Substitutions in a minibinder against an HTH arsR-type domain-containing protein

The target is an HTH arsR-type domain-containing protein.

Target sequence: MTSESVAEPMRDQIIDSDLLDMSVLVLKTLSDPARLQILWALCHEDRTLSELAQQVGVTPSTVSQLLTRLRTAGVLQARKSGRHMIYSMRDERAREFIRQTLEFARYRMEQQAEGEAS

Starting binder sequence: NKLKLILEKLEEFLMRVEIMLSYYNFEVEKLEEHGHGHDHDHEHAKILAITIAGINEAKEDFIKSVIAILQ

All structures and outcomes described here are computed predictions about the binding interface, not measurements.

The first variant is Y23L/E57L. In the starting design, which serves as the baseline, Y23 on binder helix 1 rests against target L49 and P60, and E57 on helix 2 hydrogen-bonds to target S61. With both replaced, binding is expected to decrease sharply. No reliable bound arrangement emerges. Leucine has neither the ring's reach nor the carboxylate's polarity, so either loss could be responsible.

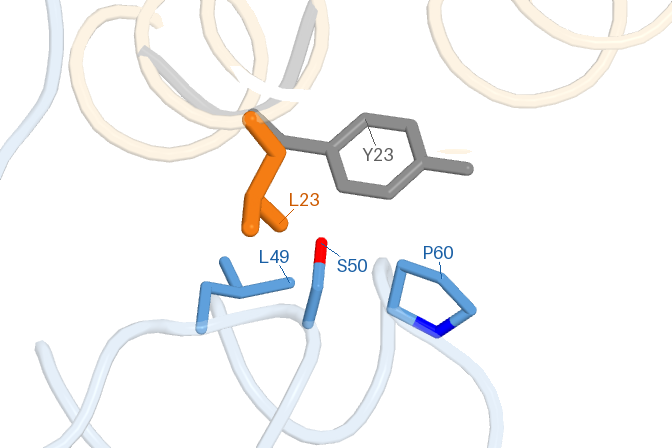
Y23L laid onto the baseline pose, with the old side chain gray, the new one orange, and target L49, S50 and P60 blue. Each close-up shows one of several predicted models, with close polar atoms joined by dashes; a bond that most other predictions lack is treated as absent in the text.

M20A/E57N changes binder M20, which lies against target P60 and S64, together with the partner of target S61. This binder is predicted to bind far less tightly, and it cannot be placed with confidence. Alanine may leave the proline poorly covered, and asparagine may fall short of the serine.

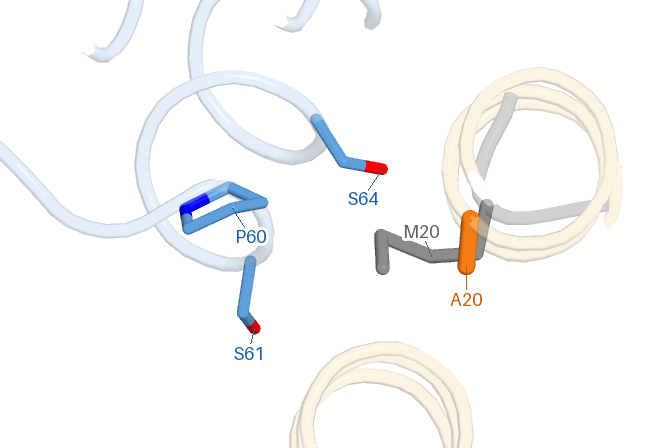
M20A laid onto the baseline pose, near target P60, S61 and S64.

S22R replaces a helix 1 serine that touches target M85 and hydrogen-bonds to its backbone. Modelled binding drops steeply, and the complex is left uncertain. A serine this close to a target strand probably occupies a space too tight for arginine.

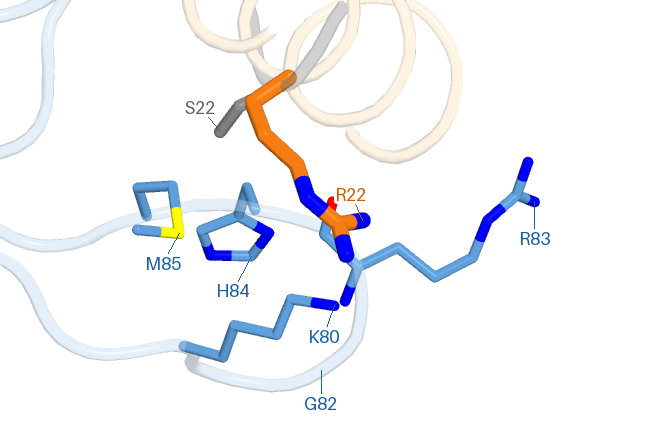
S22R laid onto the baseline pose, beside target K80, G82, R83, H84 and M85.

E12T/F26S alters two distant parts of helix 1, where E12 touches target T68 and F26 leans on target S50 and H84. The pair seems to leave predicted affinity about intact, and the baseline stays. T12 only grazes target T68, and binder N25 loses side-chain contact with target R83, but S26 touches and hydrogen-bonds to target H84. The new bond may offset the losses.

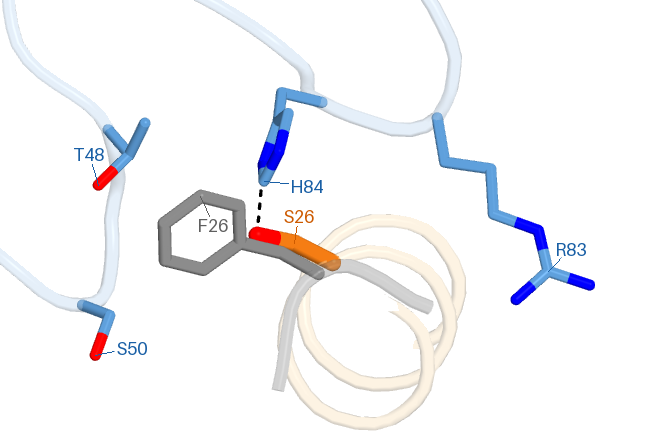
F26S with target T48, S50, R83 and H84.

E27D/E57S shortens two binder glutamates, which hydrogen-bond to target S50 and S61 respectively. Binding is expected to fall far below the baseline. The prediction offers no dependable contacts, but the shorter side chains may struggle to meet both serines at a favorable distance.

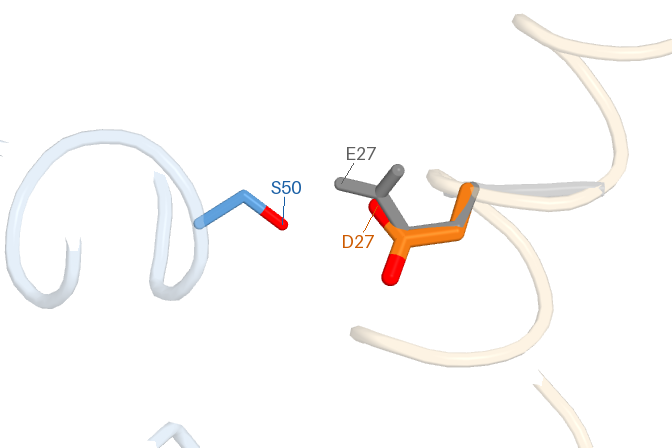
E27D laid onto the baseline pose, next to target S50.

In I19L/D61L, the original I19 of helix 1 sits among target L49, S64, L67 and Y87, while D61 of helix 2 just brushes target Q65. Following these substitutions, the binder is predicted to bind much less tightly. Its position on the target is unresolved. Leucine branches differently from isoleucine and may fit this patch poorly, though the lost charge on helix 2 could also matter.

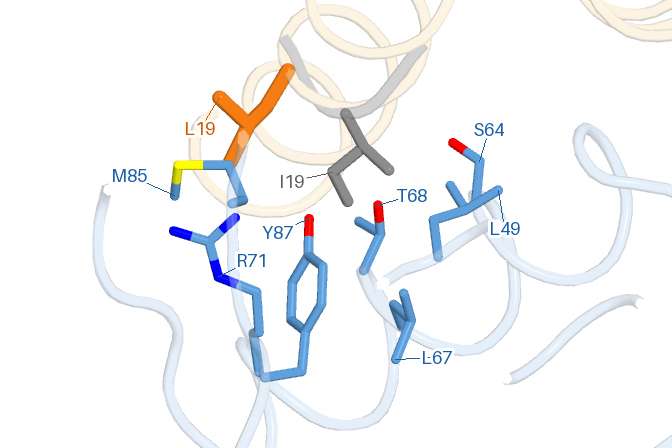
I19L laid onto the baseline pose, among target L49, S64, L67, T68, R71, M85 and Y87.

M20D changes only the methionine that covers target P60 and S64. Binding drops heavily in the model, with no trustworthy placement. A short, charged side chain is costly to shield from water against a proline ring, which suggests that this position needs nonpolar bulk, something alanine also lacks.

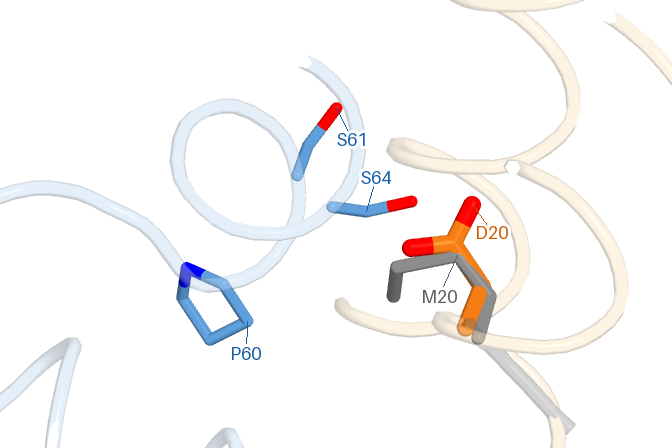
M20D laid onto the baseline pose, near target P60, S61 and S64.

M15Q/F26E replaces binder M15, which lies across target T68 and R71, and the ring beside target S50 and H84. Computed affinity seems essentially unchanged, so neither substitution is kept. Q15 touches only target T68, and the salt bridge from binder E18 to target R71 disappears. E26 retains the ring's partners and adds a hydrogen bond to target T48. A loss at one site may cancel a gain at the other.

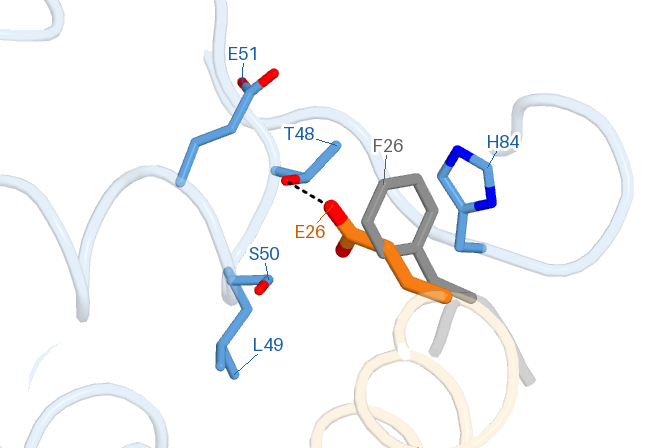
F26E with target T48, L49, S50, E51 and H84.

M15Y/R16L changes the same methionine and its neighbor R16, which rests on target Q65 and T68. For this variant, binding is expected to decrease greatly. The new contacts are uncertain. Tyrosine may be too rigid to stand in for methionine, or leucine may suit these polar partners less well than arginine does.

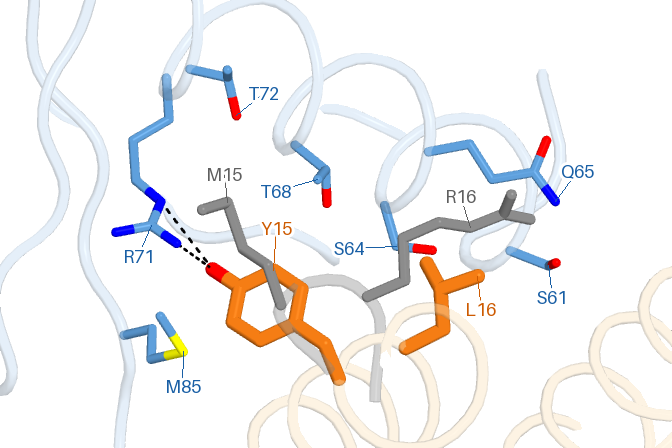
M15Y and R16L with target S61, S64, Q65, T68, R71, T72 and M85.

E27V replaces the helix 1 glutamate that hydrogen-bonds to target S50. The resulting binder is predicted to bind less tightly, and no clear bound arrangement is found. Valine's side chain cannot form hydrogen bonds, which is a likely cause.

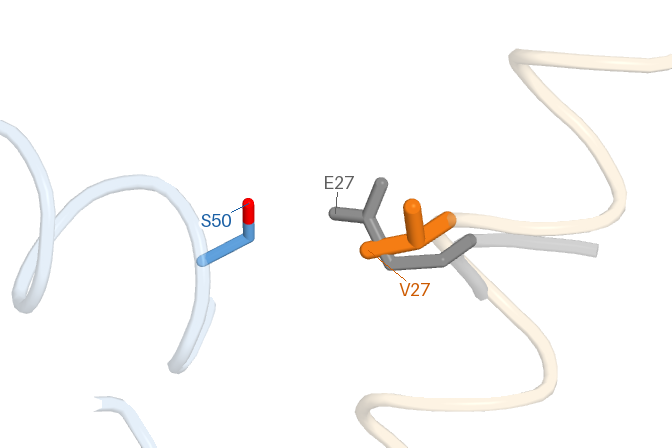
E27V beside target S50.

E29D/K46H involves E29 on helix 1, in marginal contact with target H84, and K46 on helix 2, which has no consistent target partner. Modelled binding rises sharply, and this variant becomes the baseline. D29 forms a salt bridge with target R83, binder Y23 gains contact with target S50, and H46 still lacks a steady partner. The shorter acid plausibly places its charge better for the arginine, although a contribution from K46H cannot be excluded.

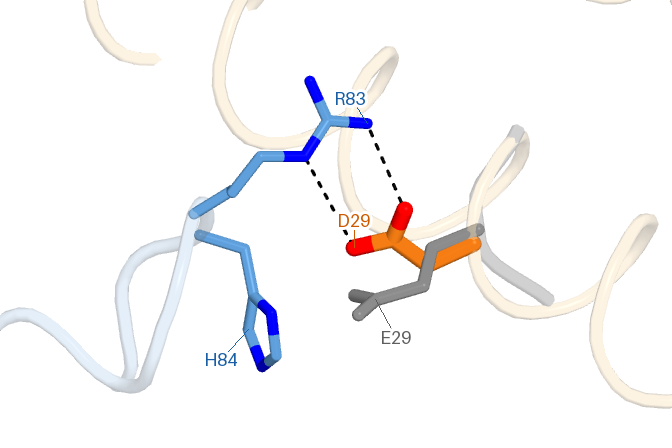
E29D with target R83 and H84.

Y23F removes the hydroxyl from the binder ring that now lies on target L49, S50 and P60. The substitution seems to preserve predicted affinity, and the baseline keeps tyrosine. F23 touches the same residues, so the ring probably matters more than its hydroxyl.

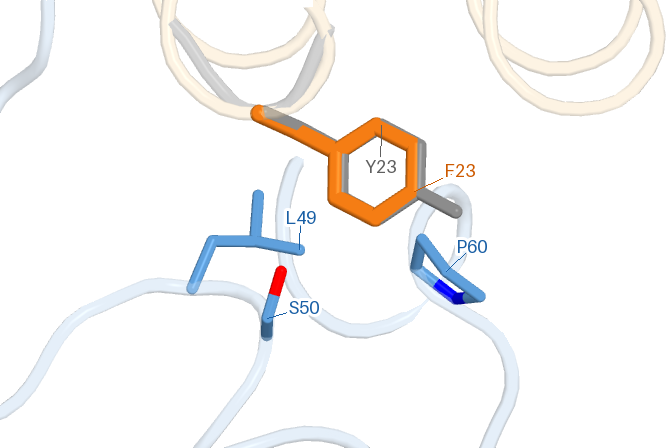
Y23F with target L49, S50 and P60.

R16A/I19L changes the arginine on target Q65 and T68 and the isoleucine now touching target L49, S64, L67, T68 and Y87. Binding is expected to decrease markedly relative to the baseline, and the binder has no reliable placement. Both variants containing I19L fare badly, which casts suspicion on leucine, but neither isolates it, and losing the arginine's packing may be enough here.

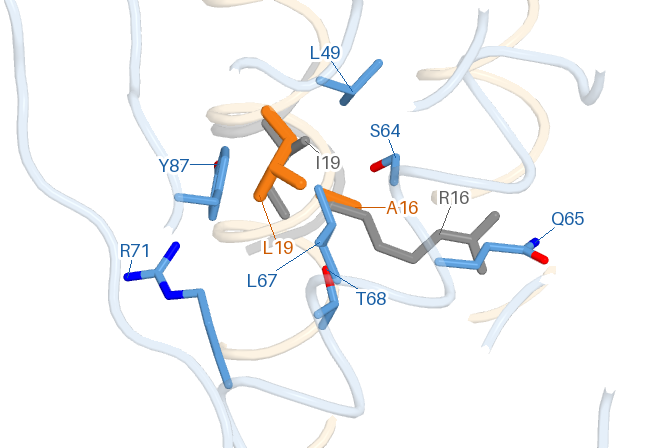
R16A and I19L with target L49, S64, Q65, L67, T68, R71 and Y87.

F26E is now made alone, in a baseline where F26 touches target T48, S50 and H84. The binder is predicted to bind more tightly, and the substitution is carried forward. E26 keeps those contacts and hydrogen-bonds to target T48 and the backbone of target S50. This polar patch apparently suits a carboxylate better than a ring. The level result of M15Q/F26E may thus reflect a cost of M15Q, though the baselines differ.

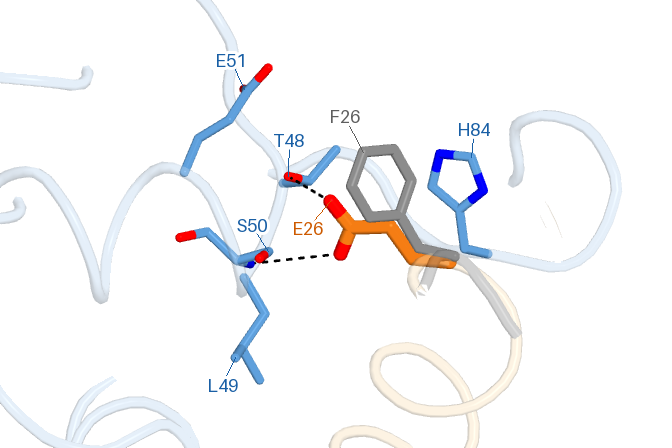
F26E with target T48, L49, S50, E51 and H84.

I19A/E60A trims the isoleucine that meets target L49, S64, L67 and Y87, along with a helix 2 glutamate that has no lasting target contact. Binding rises in the model, and both substitutions join the baseline. A19 touches only target S64. Binder E18 gains contact with target M85, and binder D29 hydrogen-bonds to target H84, while binder E26 loses its backbone bond and sits near the like charge of target E51. These mixed changes do not clearly explain the gain. Alanine may let the helix settle in a way that bulkier residues prevent, or E60A may help indirectly.

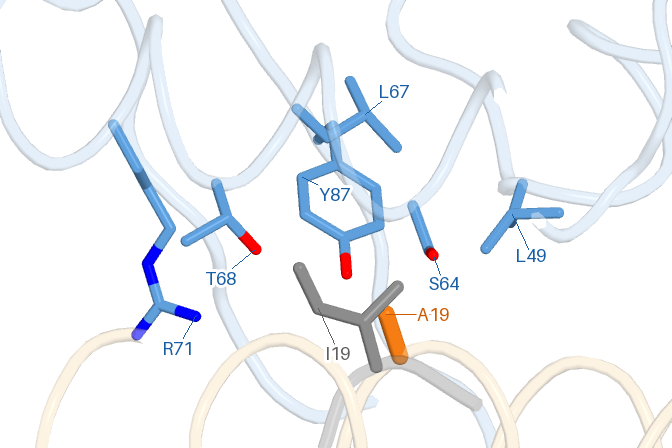
I19A with target L49, S64, L67, T68, R71 and Y87.

E27D/D61T alters the glutamate bonded to target S50 and the aspartate that skims target Q65. The pair seems to diminish predicted affinity greatly and is not kept. D27 still hydrogen-bonds to target S50, but binder K30 loses its own bond to that serine, and T61 has no stable partner. Aspartate may distort the arrangement around the serine, which would also fit E27D/E57S, but neither variant tests it alone.

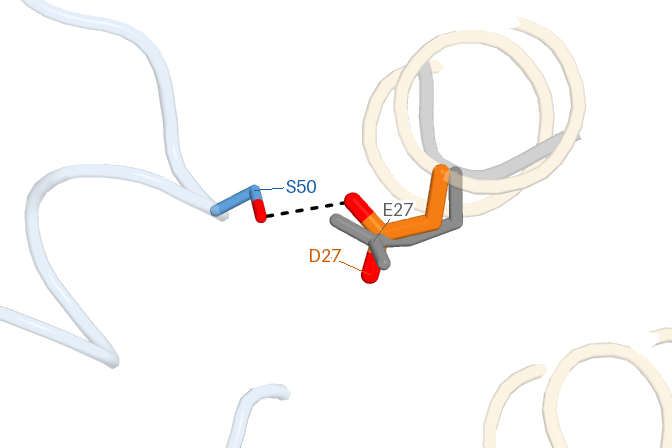
E27D beside target S50.

The best design carries I19A/F26E/E29D/K46H/E60A. Its interface is confidently modelled, and it is predicted to bind far better than the start.

Final binder sequence: NKLKLILEKLEEFLMRVEAMLSYYNEEVDKLEEHGHGHDHDHEHAHILAITIAGINEAKADFIKSVIAILQ

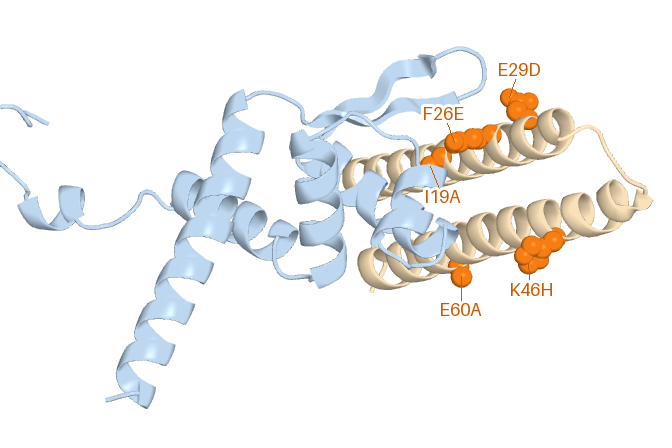
The final complex, with the target pale blue, the binder pale orange, and side chains that differ from the start shown as orange spheres.

Against this target, the predictions favor an interface carried mainly by helix 1. They favor nonpolar bulk over target P60, with methionine at binder position 20 and an aromatic ring at 23, supported by I50 from helix 2. Small residues suit positions 22 and apparently 19, with serine against the backbone of target M85 and alanine against target S64. Binder M15, R16 and E18 are best retained to cover target Q65, T68 and R71.

On the polar surface, the predictions favor acids of particular lengths: glutamate at binder position 26 for target T48, glutamate at 27 for target S50, and probably aspartate at 29 for target R83. They disfavor aspartate at 20, arginine at 22 and valine at 27. Leucine at 19 or 23, aspartate at 27, and replacement of binder R16 or E57 also look unfavorable, although that evidence comes only from paired substitutions.